# Nanobody design against a PC4 C-terminal domain protein

The target is the transcriptional coactivator p15 (PC4) C-terminal domain-containing protein from Nitrobacteraceae.

Target sequence: MTRRHTLDEPLEVDKFWRNRRHDAVVTSLATFEGKNIVSVRTFVMDKKSGKLVPTRKGLSILVLRLPELAKAINKALAKAQELGLLDGEAGE

Starting nanobody, numbered sequentially along the chain: QLQLVESGGGLVQAGGSMRLSCAASGSISDYWMGWHRQAPGKQRELVAAIYGSVTDYDDSVKGRFTISRDNTKNTVYLQMNSLKVEDTAVYYCARENPVYFDFAYWGQGTQVTVSS

This is the structural model for those sequences.
């Protein structure tokens, strides 16, 4: 594993489909103006090119704050499970 | 560093057409580009945006305005048809900051005035 302080190019970390492979949620890492940023951005299929292209919707935060976001997301997941909000057929 | 220069504005009669151009000093091919407008006393609002062939239009201009781009000339266009007095505004070209997803780089604007 190579240790780095910054990234030369954006790095896609994860991608999952929101529905029927038309819309995706993409998580990536990038460096902008010396700051490391994690982004979660929605992508949509560009019918003309056949490629996923970014939409203007998403969230970006400093990577230094990512542990806090991860903790918040895990809390939301645990609460949703406790409340039964994940019950039903979620398209598995 | 990045400069965006709008042109093509002016006075036009209601029902008329006009095409705006935005020349960029650098590459636009991997960025959302957009046209915004600001009418007197109102907030600046997004009119149209483009990335690749994917477009997004404000409902008030849908069917009347067309955004397009020429990546080899680093230029974005806004074709405005069936113009209305309510389209009167200063029109701004903008490029996204792809890390924060907001429009962060702006031109100085071009005035469009639609007379009845």
């Amino acid at each position: 594993m190579t240790r780095r302080h910054t990234l030369d190019e954006p790095l896609e970390v994860d991608k999952f489909w929101r529905n029927r492979r038309h819309d995706a949620v993409v998580t990536s890492l990038a460096t902008f103006e010396g700051k490391n940023i994690v982004s979660v951005r929605t992508f949509v299929m560009d019918k003309k090119s056949g490629k996923l292209v970014p939409t203007r919707k998403g969230l970006s935060i400093l990577v230094l704050r990512l542990p806090e976001l991860a903790k918040a997301i895990n809390k939301a997941l645990a609460k949703a499970q406790e409340l039964g909000l994940l019950d039903g057929e979620a398209g598995e | 560093q990045l400069q965006l220069v709008e042109s093509g504005g002016g006075l036009v009669q209601a029902g008329g057409s006009m095409r705006l151009s935005c020349a960029a000093s650098g590459s636009i091919s991997d960025y959302w580009m957009g046209w915004h407008r600001q009418a007197p006393g109102k907030q600046r609002e997004l009119v149209a945006a483009i990335y690749g062939s994917v477009t997004d239009y404000d409902d008030s201009v849908k069917g009347r305005f067309t955004i397009s781009r020429d990546n080899t000339k680093n230029t974005v266009y806004l074709q405005m048809n069936s113009l209305k007095v309510e389209d009167t505004a200063v029109y701004y070209c903008a490029r996204e900051n792809p890390v924060y997803f907001d429009f962060a780089y702006w031109g100085q604007g071009t005035q469009v005035t639609v007379s009845s």

All structures and binding outcomes here are computed predictions, and none comes from an experiment.

## 1. W32->Y

With W32->Y in CDR1, the design is predicted to bind more weakly than its parent, the starting nanobody. The tryptophan hydrogen-bonds to the backbone of target P54 and rests against T55 and R56. Tyrosine probably cannot reproduce that geometry, though the design has no reliable pose to inspect.

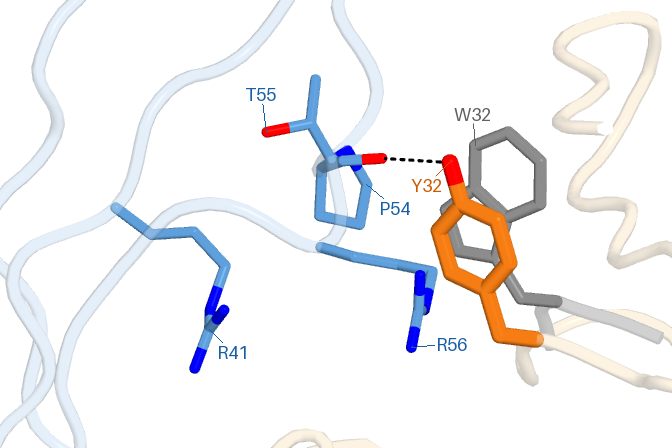
W32->Y, with the old side chain in gray, the new one in orange and target R41, P54, T55 and R56 in blue. Only one of the repeated predictions is pictured each time, with dashes for its possible hydrogen bonds; the discussion ignores those that don't recur across predictions.

## 2. F101->L

The CDR3 substitution F101->L is predicted to tighten binding, and this design becomes the parent. Leucine keeps the contacts with target R41, G58 and L59 and trades S39 for S60. Nearby, the backbone hydrogen bond of binder P98 moves from target R41 to S60, suggesting that the smaller side chain lets the loop settle differently on the strands.

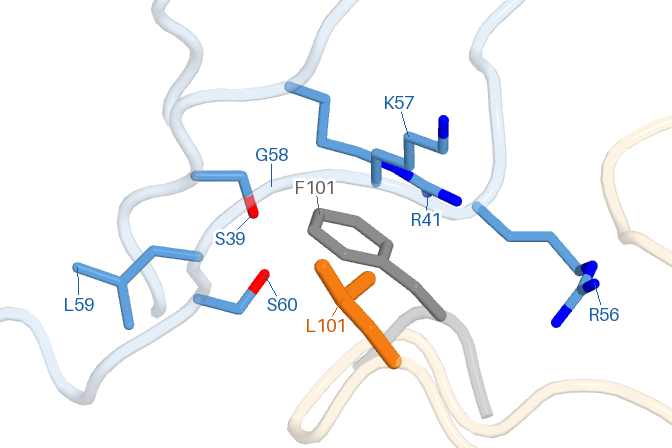
F101->L among target S39, R41, G58, L59 and S60.

## 3. S53->G, D56->F, Y105->H

This design is predicted to bind more weakly. Glycine keeps the backbone hydrogen bond to target D46 but loses serine's side-chain bond to it and the contact with K48. F56 gives up the salt bridge to target R56, and H105 loses tyrosine's contacts with target F32 and E33. Any of these losses could contribute.

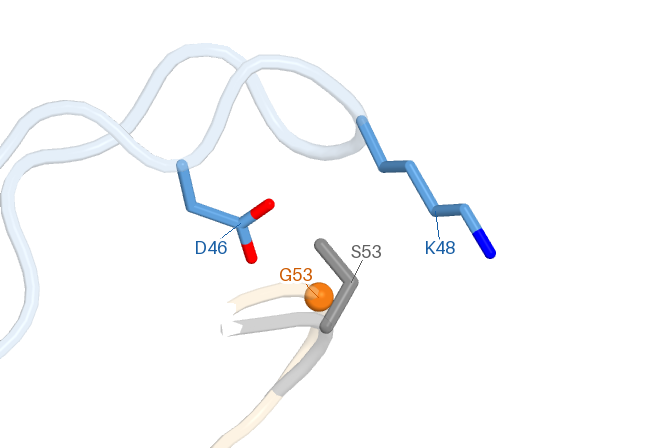
S53->G beside target D46 and K48.

## 4. Y51->L, D56->Y, L101->V

Predicted binding is far weaker with these substitutions. In the parent, Y51 lies against target V53 and P54, D56 pairs with target R56, and L101 sits on the strands. Disturbing CDR2 and CDR3 together may remove too much support, but no dependable pose shows which change matters.

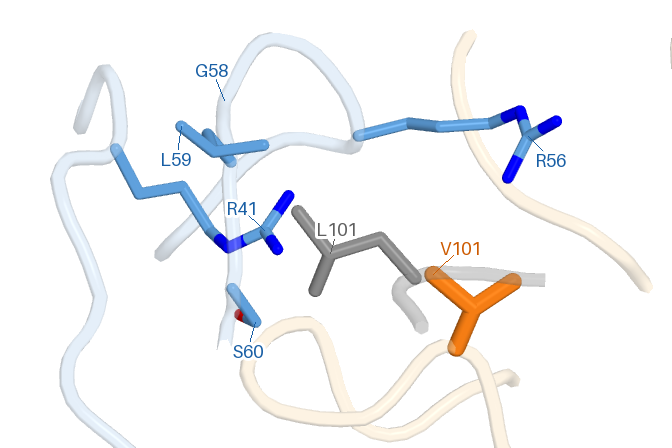
L101->V with target R41, G58, L59 and S60.

## 5. W32->T

With W32->T alone, the nanobody is predicted to bind far more weakly, and its placement becomes uncertain. Threonine is probably too short to cover target P54, T55 and R56 or to supply the indole's hydrogen bond.

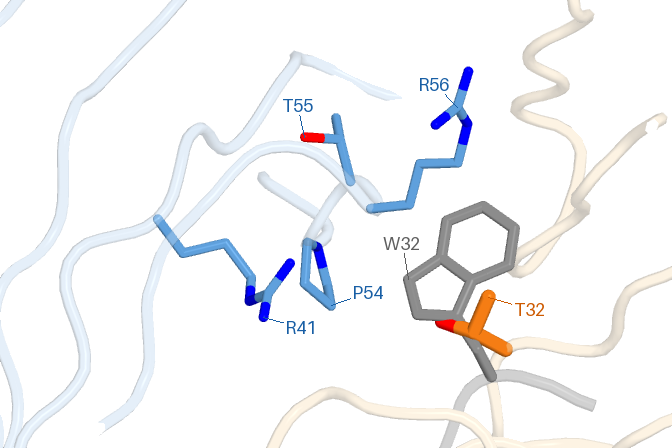
W32->T near target P54, T55 and R56.

## 6. D56->E, Y100->L, F103->W

The combination is predicted to bind more tightly and becomes the parent. The longer E56 keeps the salt bridge to target R56 and also lies against that residue, which W103 contacts as F103 does. L100 meets the hydrophobic target residues F32 and I37, whereas the parent's Y100 has no stable contact. Added packing plausibly explains the gain, but no single substitution can be credited.

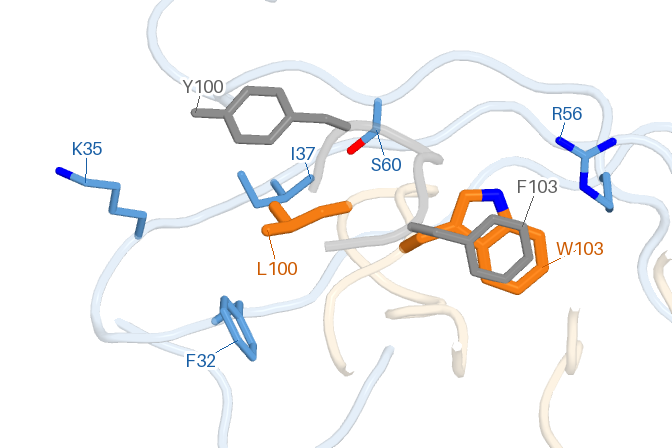
Y100->L and F103->W with target F32, I37 and R56.

## 7. W32->Q, N97->V, V99->Y

Much weaker binding is predicted here, with no trustworthy pose. Besides removing the tryptophan, the design alters N97, which touches target F32, and V99, which fits against target A30, F32 and I37. Tyrosine may crowd that patch, although losing W32 could be enough.

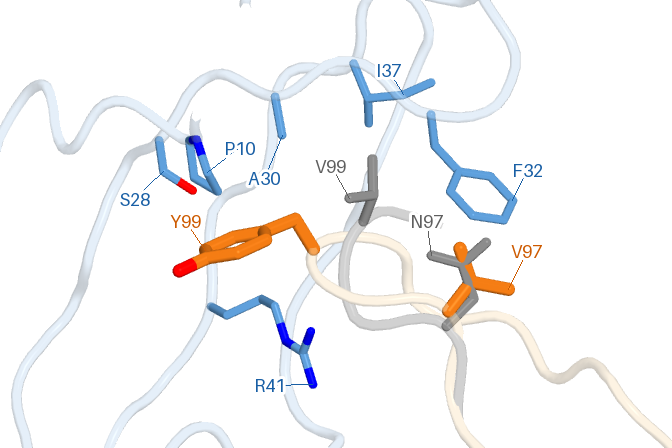
V99->Y and N97->V near target A30, F32 and I37.

## 8. L100->N

L100->N leaves predicted binding about the same, and the parent keeps L100. Asparagine gives up target F32 and I37 and only grazes S60, while binder Y31 and P98 pick up contact with F32. This rearrangement may compensate, so leucine here appears dispensable.

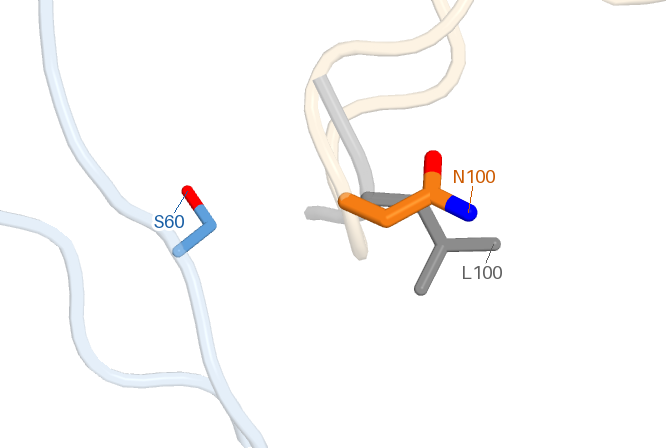
L100->N near target S60, with the old binder laid onto the new pose.

## 9. Y51->F, S53->R, E96->D

The design is predicted to bind far more weakly and cannot be placed with confidence. F51 drops the hydroxyl from a ring lying on target V53 and P54. R53 replaces serine's hydrogen-bonding hydroxyl at target D46 with a bulky cation near K48, and the shorter D96 may struggle to reach target R41. Their effects cannot be separated.

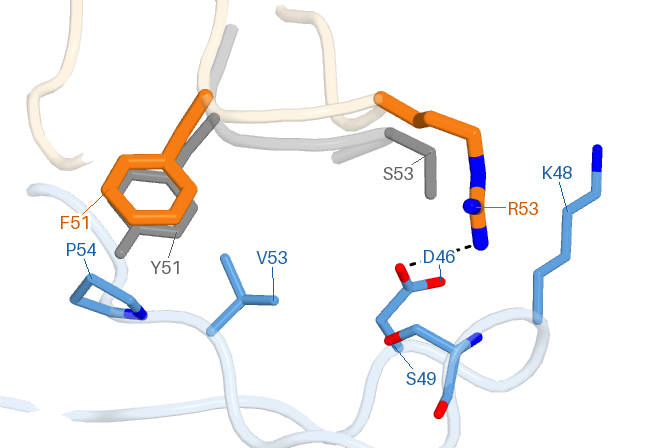
S53->R and Y51->F with target D46, K48, V53 and P54.

## 10. N97->Y

N97->Y weakens predicted binding. Tyrosine stays on target F32 and adds a hydrogen bond to the T31 backbone, but binder W32, E56 and V99 lose packing against target P54, R56 and F32, respectively. Accommodating the ring seems to cost more elsewhere than it gains locally.

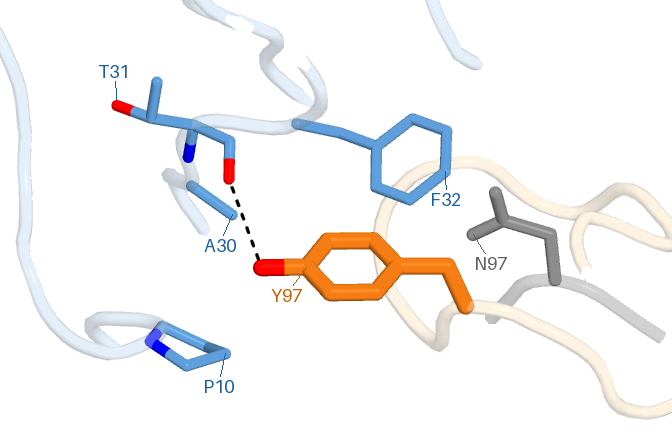
N97->Y beside target A30, T31 and F32.

## 11. Y51->V

The Y51->V design is predicted to bind more weakly. Valine reaches target V53 but not P54, and binder V54 and E56 lose packing against target D46 and R56. The larger ring may help seat CDR2 as a whole.

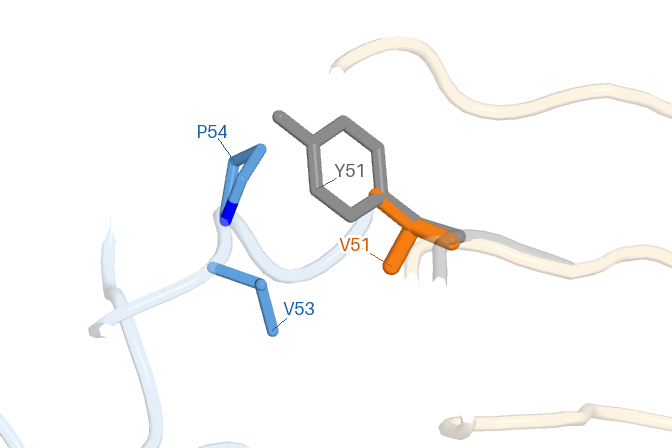
Y51->V beside target V53 and P54.

## 12. P98->G

Predicted binding falls with P98->G. Proline only brushes target R41, so its direct contact explains little. Glycine makes no lasting contact, and packing of binder E56 on target R56 and of L101 on target S60 disappears. Proline's rigidity may hold CDR3 in a useful shape.

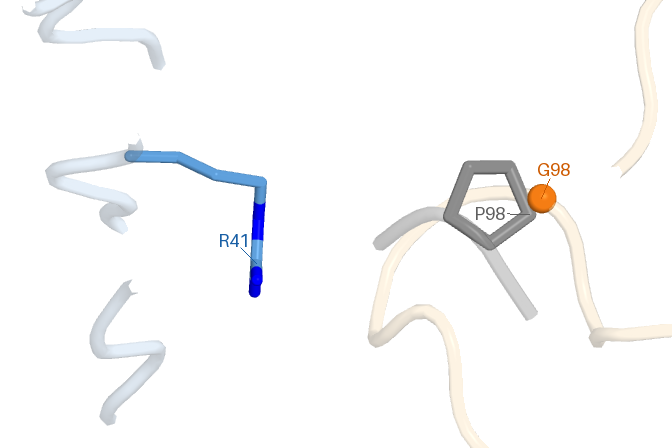
P98->G near target R41.

## 13. V54->L, L101->F, W103->F

Together these substitutions are predicted to bind about as tightly as the parent, which is retained. L54 contacts target V44 and V53 in place of D46. F101 adds target S39 to leucine's contacts, while F103 scarcely reaches target R56. Gains and losses may cancel.

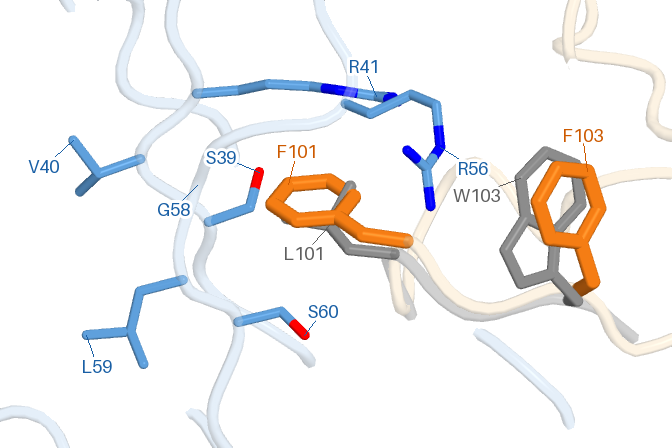
L101->F and W103->F with target S39, R41, R56 and S60.

## 14. V54->L

With V54->L alone, the design is predicted to bind more tightly and becomes the parent. Leucine exchanges the charged target D46 for V44 and V53, likely better partners for a hydrophobic side chain. Binder L100 also gains a backbone hydrogen bond to target S60. By comparison, the paired phenylalanines in design 13 appear to offset this benefit.

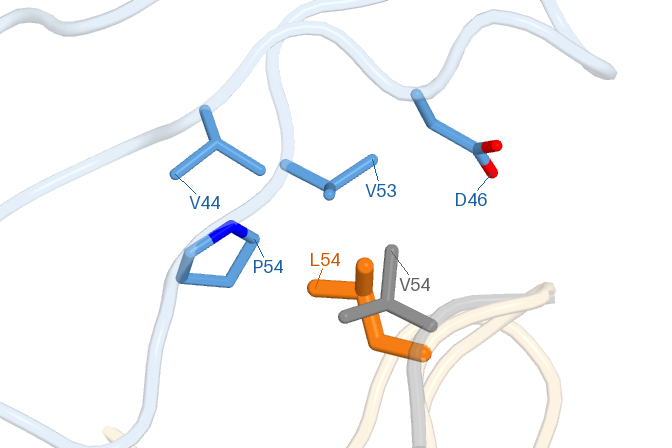
V54->L among target V44, D46, V53 and P54.

## 15. W32->Q

W32->Q is predicted to weaken binding greatly, leaving no reliable pose. Glutamine can donate a hydrogen bond, as tryptophan does to target P54, but lacks the broad ring that covers T55 and R56. A donor alone appears insufficient.

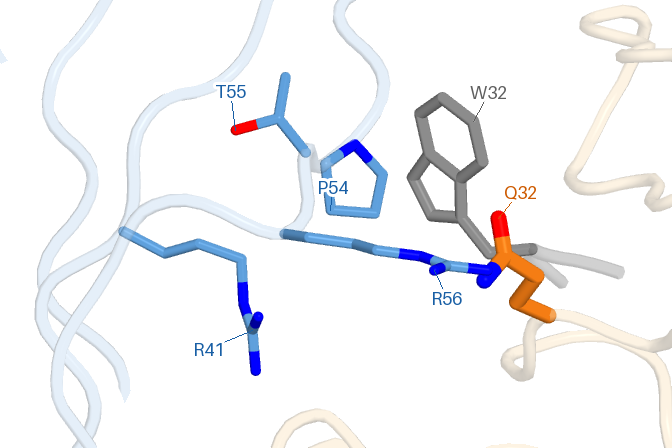
W32->Q near target P54, T55 and R56.

## 16. E96->Q, L100->T, L101->I

This design is predicted to bind far more weakly. Neutral Q96 reduces the salt bridge with target R41 to a hydrogen bond. T100 keeps target F32 but loses I37 and the backbone bond to S60, while I101 retains leucine's partners. Since position 100 tolerates asparagine in design 8, the lost charge is a plausible cause, though it is not tested alone.

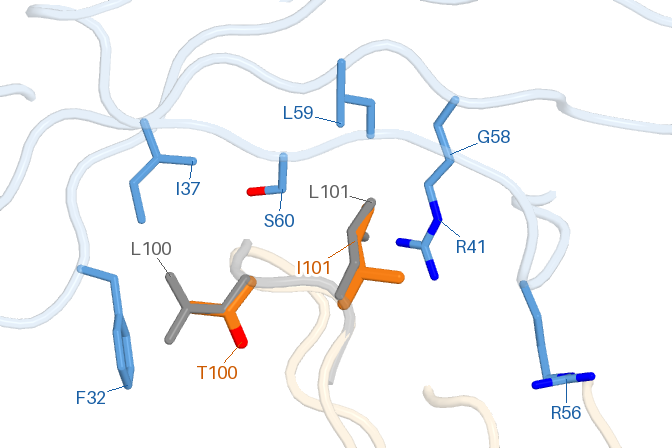
L101->I and L100->T with target F32, I37, R41 and S60.

## 17. W32->E, P98->Q, V99->Y

Far weaker binding is predicted for this set, and its pose is unresolved. It removes the indole at target P54, T55 and R56, replaces the rigid proline, and enlarges the side chain facing target A30, F32 and I37. Single substitutions at binder positions 32 and 98 are already unfavorable, so the penalties may accumulate.

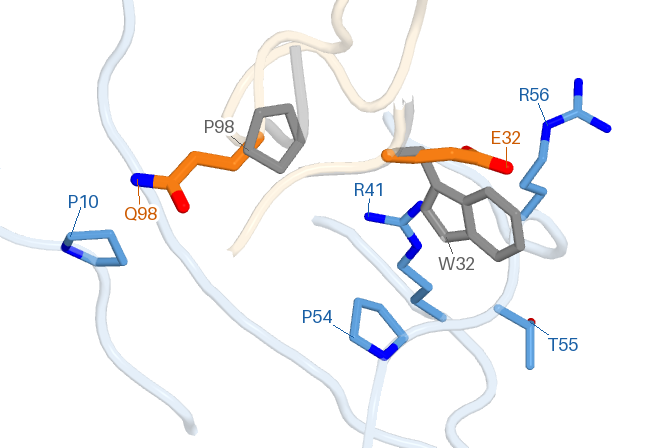
W32->E and P98->Q near target R41, P54, T55 and R56, with the variant laid onto the parent's pose.

## The final design and what the predictions favor

The best overall is design 14: QLQLVESGGGLVQAGGSMRLSCAASGSISDYWMGWHRQAPGKQRELVAAIYGSLTEYDDSVKGRFTISRDNTKNTVYLQMNSLKVEDTAVYYCARENPVLLDWAYWGQGTQVTVSS

It carries V54->L, D56->E, Y100->L, F101->L and F103->W. It is predicted to bind far more tightly than the starting nanobody, with moderate confidence in the modelled interface.

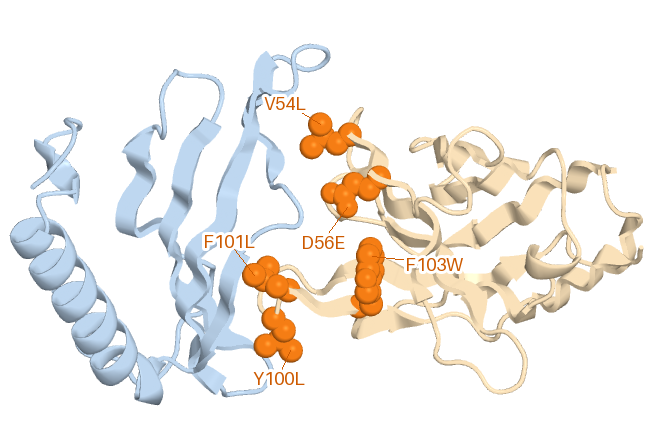
The final complex, with the target in pale blue, the binder in pale orange and side chains that differ from the start as orange spheres.

The predictions most consistently favor tryptophan at binder position 32, where it offers both a broad ring and a hydrogen bond to the target P54 backbone. Tyrosine is unfavorable there, and threonine and glutamine are much more so. In CDR2, they favor Y51 over valine against target V53 and P54, and L54 against target V44 and V53.

In CDR3, the predictions prefer leucine to phenylalanine at 101, proline to glycine at 98, and asparagine to tyrosine at 97. Binder V99 and L100 cover the hydrophobic patch around target F32 and I37, although position 100 also accepts asparagine.

The favored design also meets the target's arginines with acids, E96 at R41 and E56 at R56, while binder W103 lies against R56 and binder S53 hydrogen-bonds to target D46. Support for these choices comes only from contacts and combined substitutions, so it is less certain. Overall, the predictions argue against replacing W32, shrinking Y51, loosening CDR3 with glycine or adding bulk at 97, and, more tentatively, against removing either salt bridge or placing tyrosine at 99.